Researcher: The target is a T9SS type A sorting domain-containing protein from Aerophobetes bacterium: MRADLKVGLPAVAPALESLIVYPNPFKAAAGHSYITFEALTKEVTIRIFTLSGELVRKVELPFQYSWNWDLKNEQGEDVARGIYLYLVTNEAGEMRRGKIAVL

The starting nanobody, numbered sequentially, is: QVQLQESGGGLVQAGGSLRLSCAAAGRTLKIFIIGWFRQAPGKEREFVGTMFGGERETYYADSVKGRFIISRDNAKNTVYLQMNSLKPEDTAVYYCAADDEETWSPRIFHYWGQGTQVTVSS

This is the structural model for those sequences.
């Protein structure tokens, strides 16, 4: 391969279309500790909501390839079992959304 | 712009049934999620249930589970709330809310209807 590859590979993904969120379902009994949001672009905001639309957690990530959600709300409390919704947006105007099962 | 419109509210005797409809006025939405909410006088708005787009999954509040059913008419692109075994405690203004796959929004429920009154008499 060529020396030009030593010049910084992007530390973030070029677009949110490759975003993956795992494990889903999250199972504490299976030893899962985090839900990982991976293949993030620059300038990402991640929002996690209950099914009723209440905000559970919000983080802003200016330049980071991945983020681990520790299953805590904004008050640092463990979230209840259930279905949660995520919304991942960036300053380029892209968005991805989905659901997570917390068992 | 897009507005959701609820219909089908009214007065019904306890034990009766009623079906609410939710449709988008304007353009057809590619629904990611649709939710039903209700608000009784003097109370906070409460979650009733949701359906994800593509009619894959539904989830309900415990107070209505087994009595209320969310469904979708593929031909009409309309979502319904079938309310069975109604109780006076179900009396409220019912709202549909939705988020679509195409509109950028910092919140999950971007579009809201104006509400339809359901009154259950004893």
């Amino acid at each position: 391969m060529r020396a030009d590859l030593k010049v910084g590979l992007p530390a973030v993904a070029p677009a949110l279309e490759s975003l993956i969120v795992y494990p889903n379902p999250f199972k504490a009994a299976a030893g899962h500790s985090y839900i990982t949001f991976e293949a993030l672009t620059k300038e990402v905001t991640i929002r996690i909501f209950t099914l009723s639309g209440e905000l559970v957690r919000k983080v802003e990530l200016p330049f980071q390839y991945s983020w681990n959600w520790d299953l805590k709300n904004e008050q640092g409390e463990d979230v209840a079992r259930g279905i949660y919704l995520y919304l991942v947006t960036n300053e380029a105007g892209e968005m991805r959304r989905g659901k997570i099962a917390v068992l | 712009q897009v507005q959701l419109q609820e219909s089908g509210g009214g007065l019904v005797q306890a034990g009766g049934s009623l079906r609410l409809s939710c449709a988008a006025a304007g353009r057809t939405l590619k629904i990611f999620i649709i939710g039903w909410f209700r608000q009784a006088p003097g109370k906070e708005r409460e979650f009733v249930g949701t359906m994800f787009g593509g009619e894959r999954e539904t989830y309900y509040a415990d107070s209505v589970k087994g009595r209320f059913i969310i469904s979708r008419d593929n031909a009409k692109n309309t979502v319904y709330l079938q309310m069975n075994s109604l109780k006076p405690e179900d009396t409220a203004v019912y709202y549909c809310a939705a988020d679509d796959e195409e509109t950028w929004s910092p919140r999950i429920f971007h579009y809201w209807g104006q509400g339809t009154q359901v009154t259950v008499s004893s």

Modeller: All structures and shifts in binding here are computed, not measured.

Researcher: Round one makes T103F and P106E in the binder's CDR3. T103 hydrogen-bonds to target R97 through backbone, while P106 grazes target R47, F49 and L87.

Modeller: Predicted binding is about level, so the parent stays. E106 gains a salt bridge with R47, but F103 loses the hydrogen bond and binder F32 leaves target G98. Gain and loss may cancel.

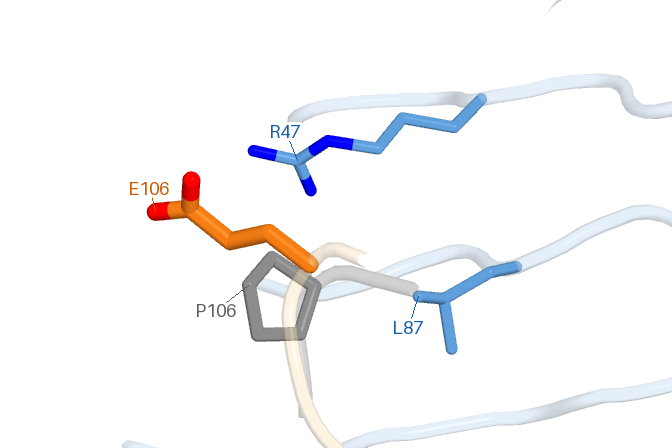
P106E beside target R47 and L87, with the old side chain gray, the new one orange and target residues blue. Only one of the repeated predictions is pictured each time, with dashes for its possible hydrogen bonds; the text goes by what most predictions agree on, which may be fewer bonds.

Researcher: What about T50F, W104H and I108F? T50 brushes target L51, W104 rests on target T89, G93 and M95, and I108 on target F49 and L85.

Modeller: The calculation strongly disfavors them. No reliable pose emerges, so contacts cannot show which change is responsible.

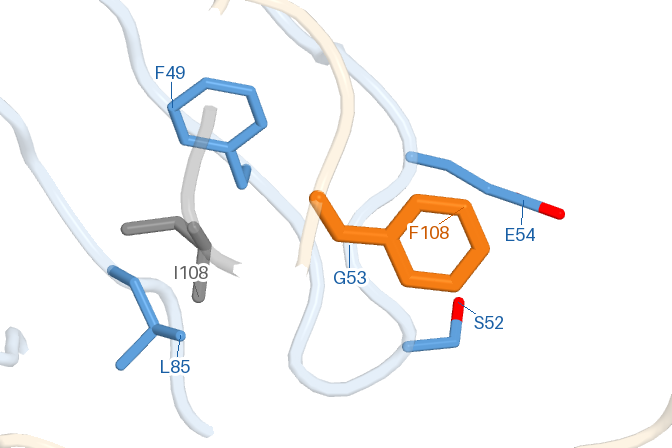
I108F overlaid on the parent's pose, near target F49, G53 and L85.

Researcher: Next are I33V and E101R. I33, in CDR1, sits against target L85, and E101 skims target M95 and R97.

Modeller: These come out far behind in the prediction, without a dependable pose. Valine may underfill the space by L85, or arginine may repel R97.

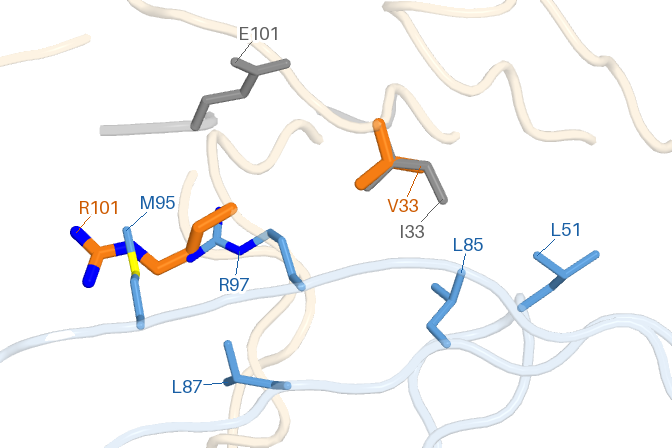
E101R and I33V overlaid on the parent's pose, near target L85, M95 and R97.

Researcher: And W104T with P106D? They replace the tryptophan on target T89, G93 and M95, and the proline grazing target R47.

Modeller: The modelled interface improves, and this becomes the parent. T104 only brushes M95, D106 lies against R47, and binder E101 gains a backbone hydrogen bond with target R97. The large ring seems dispensable, and an acid plausibly suits the positive R47, though neither change is isolated.

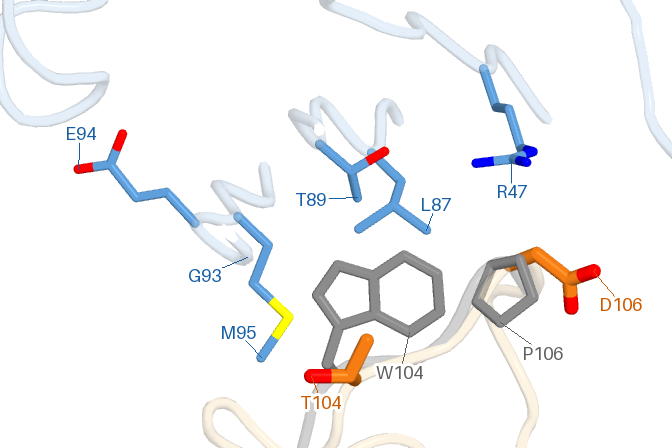
W104T and P106D near target R47, T89 and M95.

Researcher: Now T103H and I108F, where T103 has its backbone bond with target R97 and I108 covers target F49 and L85.

Modeller: Predicted binding is weaker. F108 keeps those partners and adds a backbone bond with target G53, and binder D106 forms a salt bridge with target R47. However, H103 loses its bond and binder D99 stops packing against R97. The losses around that arginine may outweigh the gains here.

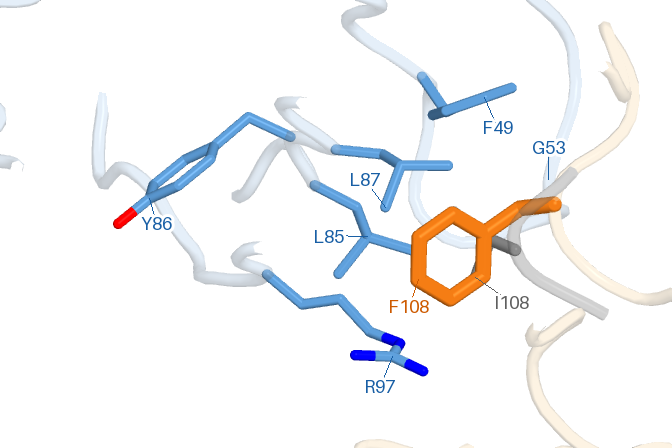
I108F among target F49, G53, L85 and R97.

Researcher: In CDR2, how do G53W and Y59E fare? The binder's G53 has no stable contact, and Y59 lies on target L51 and I83.

Modeller: The pair is disfavored by the calculation. W53 finds no lasting partner, E59 still reaches both residues, and binder T50 loses its contact with L51. A charged group probably suits this hydrophobic patch less than a ring does.

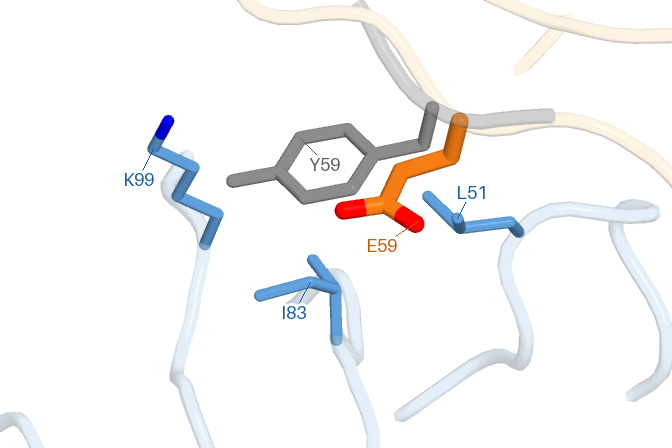
Y59E beside target L51, I83 and K99.

Researcher: Take Y59S with D99N. Y59 covers target L51 and I83, and D99 forms a salt bridge with target R97.

Modeller: The modelled interface deteriorates sharply and the pose shifts. S59 keeps L51 and hydrogen-bonds to target K99 but loses I83, while N99 has no steady contact. Binder F52 also leaves L51. New salt bridges from binder E101 and D106 apparently cannot make up for the lost packing.

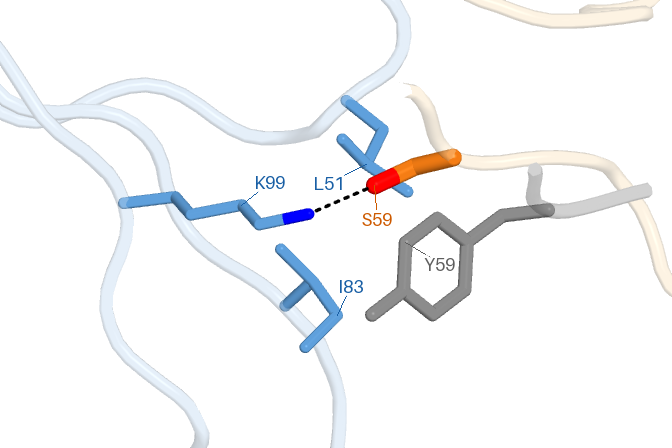
Y59S near target L51, I83 and K99.

Researcher: What of D99E and S105V? D99 pairs with target R97, and S105 lightly touches target L87, T89 and R97.

Modeller: They come out behind in the prediction. E99 keeps the charge yet hardly reaches R97, and V105 only grazes target L87 and M95. The longer acid may fit poorly, with little gained in exchange.

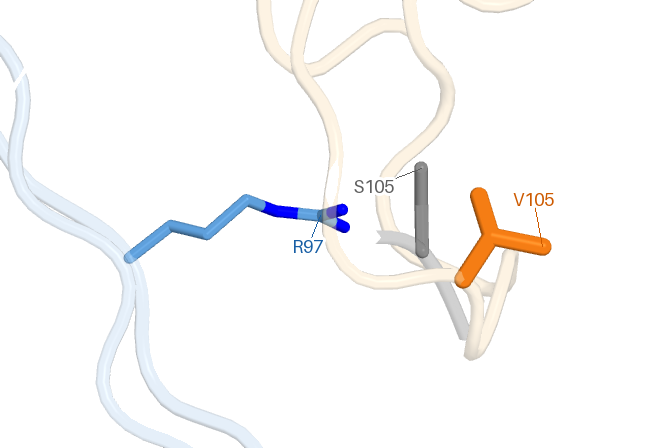
S105V near target R97.

Researcher: This round combines G53W, I108F and F109Y. Binder G53 lacks a steady partner, I108 meets target F49 and L85, and F109 meets target S52 and G53.

Modeller: Predicted binding is stronger, making this the new parent. F108 spreads over target F49, L85, Y86, L87 and R97. Y109 keeps the old contacts, adds target L51 and hydrogen-bonds to its backbone, presumably through the hydroxyl. W53 stays free, and binder D99 loses its salt bridge with R97. G53W and I108F each appeared in losing combinations, so Y109 may be what lets them succeed, but it is never tested alone.

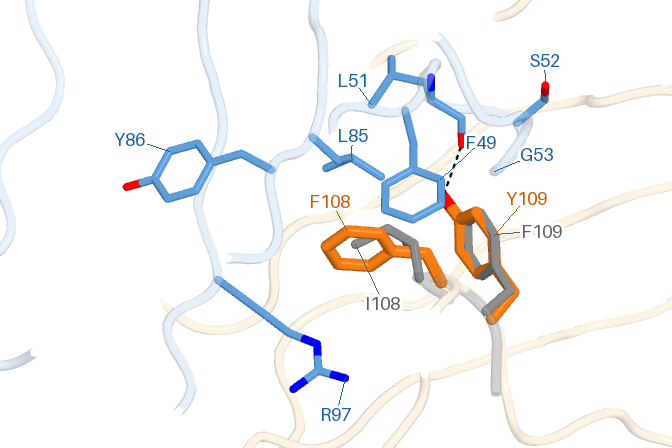
I108F and F109Y against target F49, L51, S52, G53 and L85.

Researcher: Then R107K and F108Y? R107 skims target F49 and L87, while F108 spans target F49, L85, Y86, L87 and R97.

Modeller: The calculation sees little difference, and the parent is kept. K107 remains peripheral. Y108 trades Y86, L87 and R97 for packing and a backbone bond with target G53, while binder D99 and D106 form salt bridges with target R97 and R47. Either ring seems acceptable.

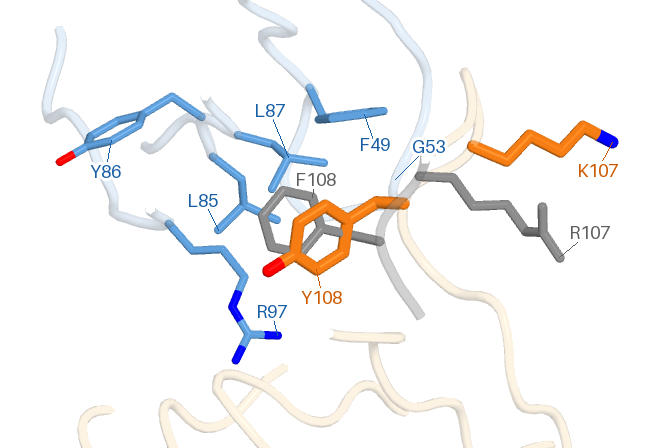
F108Y and R107K near target F49, G53, L85 and L87.

Researcher: Consider E57H and Y109K. E57 forms a salt bridge with target K99, and Y109 lies along the target's L51 to G53 loop.

Modeller: Predicted binding is much weaker, with no trustworthy pose. Removing both a charge pair and a well-seated ring could explain it, but their shares are unknown.

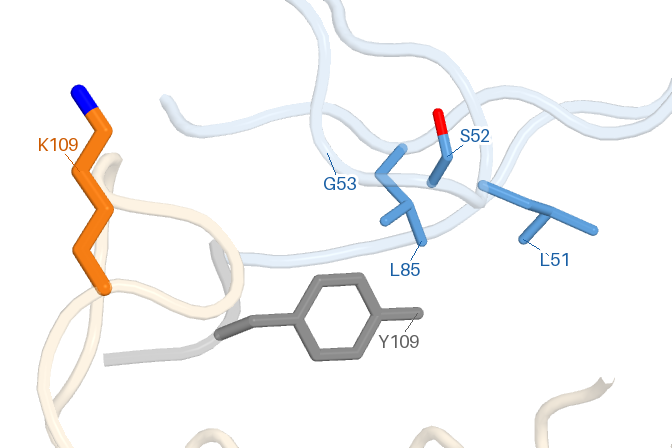
Y109K overlaid on the parent's pose, near target L51, S52 and G53.

Researcher: How about I33P and Y109W? I33 contacts target L85, and Y109 both packs on that loop and bonds to its backbone.

Modeller: The modelled interface deteriorates. W109 retains a hydrogen bond to target L51 but loses the packing, and P33 leaves L85. Binder W53 now reaches target R97 and G98, while binder F32, T50 and T103 lose contacts. The bond alone appears insufficient, though proline may also distort CDR1.

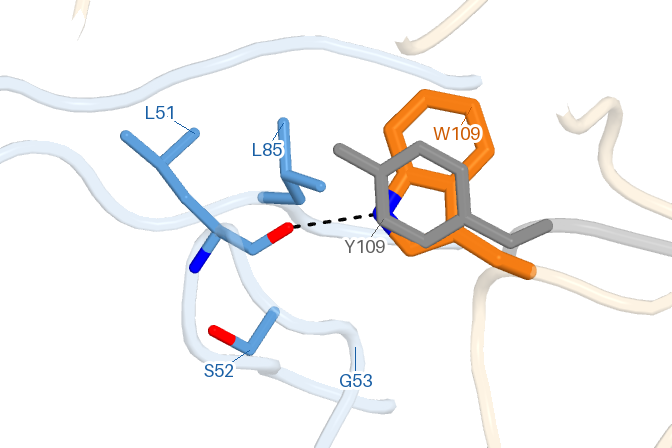
Y109W beside target L51, S52 and G53.

Researcher: Next, D106N and Y109L. D106 rests against target R47, and Y109 against target L51, S52 and G53.

Modeller: They fall far behind in the prediction. N106 still meets R47, now without a charge, and L109 merely grazes L51. Binder F108 gains target G53 but loses Y86 and L87, and binder F52 loses L51. Leucine has neither ring nor hydroxyl, which may unsettle its neighbours too.

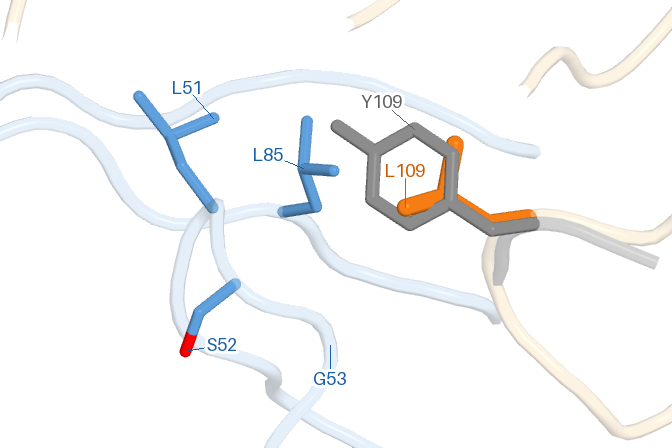
Y109L near target L51, S52, G53 and L85.

Researcher: What happens with F52N and Y59Q? F52 touches target L51, L85 and K99, and Y59 touches target L51 and I83.

Modeller: The calculation heavily disfavors them and settles on no convincing pose. Polar amides are probably poor substitutes for two rings covering leucine and isoleucine.

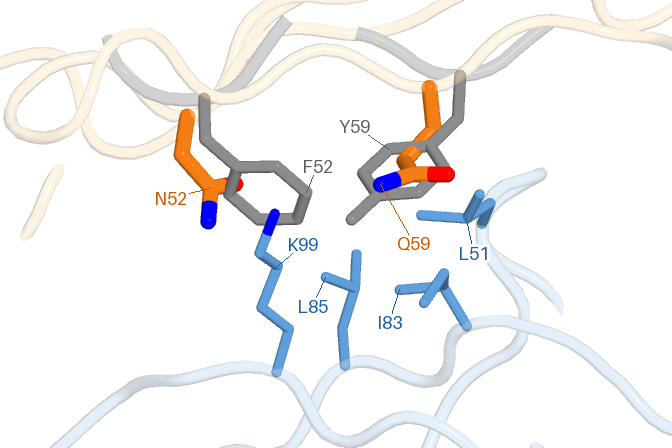
F52N and Y59Q near target L51, I83, L85 and K99.

Researcher: And D106W with Y109R, replacing the acid on target R47 and the tyrosine on the target's L51 loop?

Modeller: Predicted binding is far weaker, and the pose is uncertain. Tryptophan might crowd R47, and arginine, like lysine earlier, may be a poor match for the loop.

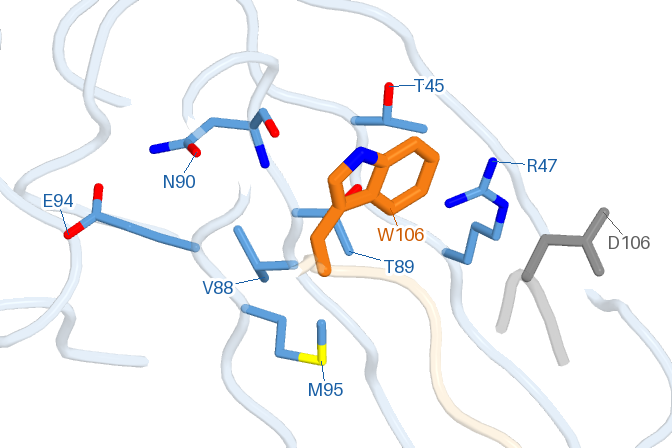
D106W overlaid on the parent's pose, near target R47, T89 and M95.

Researcher: Now D106E and R107P. D106 contacts target R47, and R107 brushes target F49 and L87.

Modeller: This pair comes out behind in the prediction, even though E106 forms a salt bridge with R47 and reaches F49. P107 only skims F49. The contacts do not explain the loss, though proline could strain CDR3.

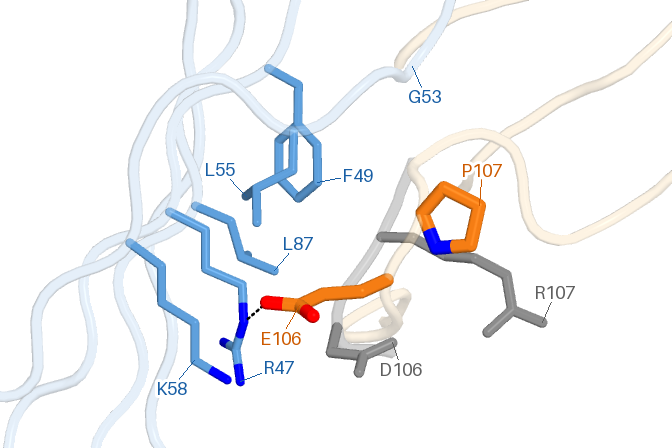
D106E and R107P near target R47, F49 and L87.

Researcher: What about I33H and Y59R? I33 lies on target L85, and Y59 on target L51 and I83.

Modeller: The modelled interface deteriorates greatly. H33 hardly touches L85, while R59 keeps both partners and binder F52 adds I83. Polar groups on hydrophobic surface may be costly even where contact persists, and R59 also brings positive charge near target K99.

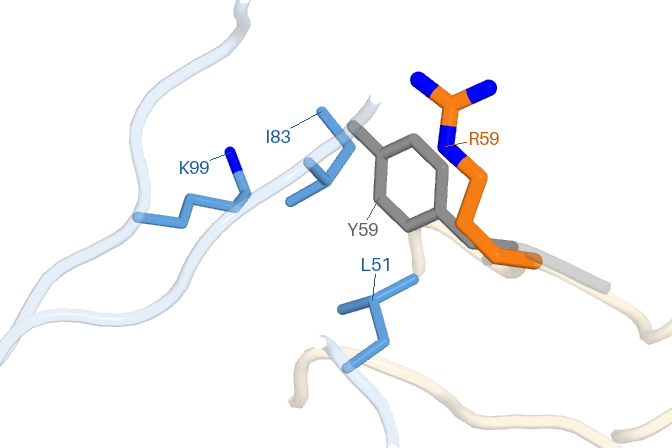
Y59R beside target L51, I83 and K99.

Researcher: Take T103H with S105V. T103 has a backbone bond with target R97, and S105 grazes target L87 and R97.

Modeller: The calculation favors them, and both are carried forward. H103 has no stable contact, while V105 makes a backbone hydrogen bond with target R47, perhaps because the loop settles differently. Each change lost earlier with another partner and another parent, so the benefit seems to depend on context.

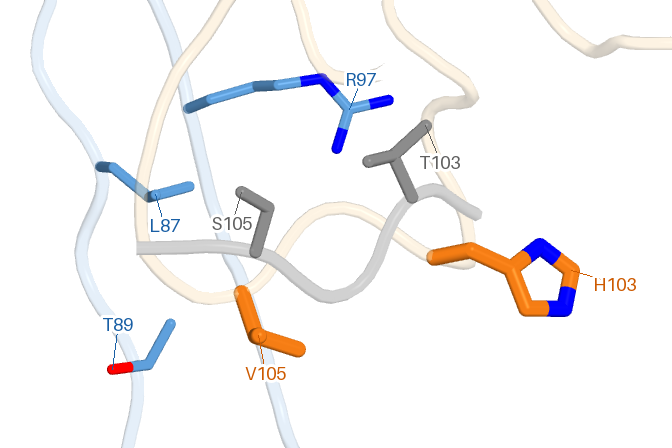
S105V and T103H near target L87, T89 and R97.

Researcher: Which design is best overall?

Modeller: That last one, carrying G53W, T103H, W104T, S105V, P106D, I108F and F109Y. Its predicted binding is far stronger than the start's, and its modelled interface is confident: QVQLQESGGGLVQAGGSLRLSCAAAGRTLKIFIIGWFRQAPGKEREFVGTMFWGERETYYADSVKGRFIISRDNAKNTVYLQMNSLKPEDTAVYYCAADDEEHTVDRFYHYWGQGTQVTVSS

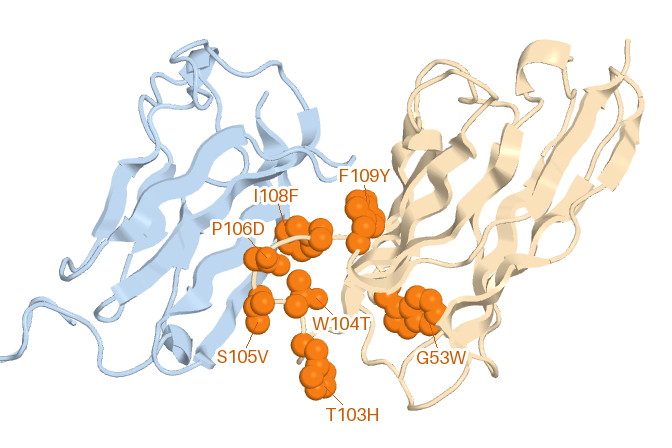
The final complex, with the target pale blue, the binder pale orange and side chains that differ from the start as orange spheres.

Researcher: What does this target want from a binder?

Modeller: The predictions favor hydrophobic cover over target F49, L51, I83, L85 and L87. In the binder, that means isoleucine at 33, aromatic rings at 52, 59 and 108, and a tyrosine at 109 that both packs on the L51 loop and bonds to its backbone. Binder F37 and F47 also meet that loop, F32 lies on target R97 and G98, and the smaller T104 rests on L87.

The target's basic residues take polar partners: binder E57 pairs with K99, while E101 and V105 make backbone bonds with R97 and R47. Aspartate at 106 accompanies the best designs, but extra salt bridges do not reliably help.

The predictions argue against polar or charged replacements at 33, 52 and 59, and against giving up tyrosine at 109. Since the changes always come in groups, these preferences remain inferences.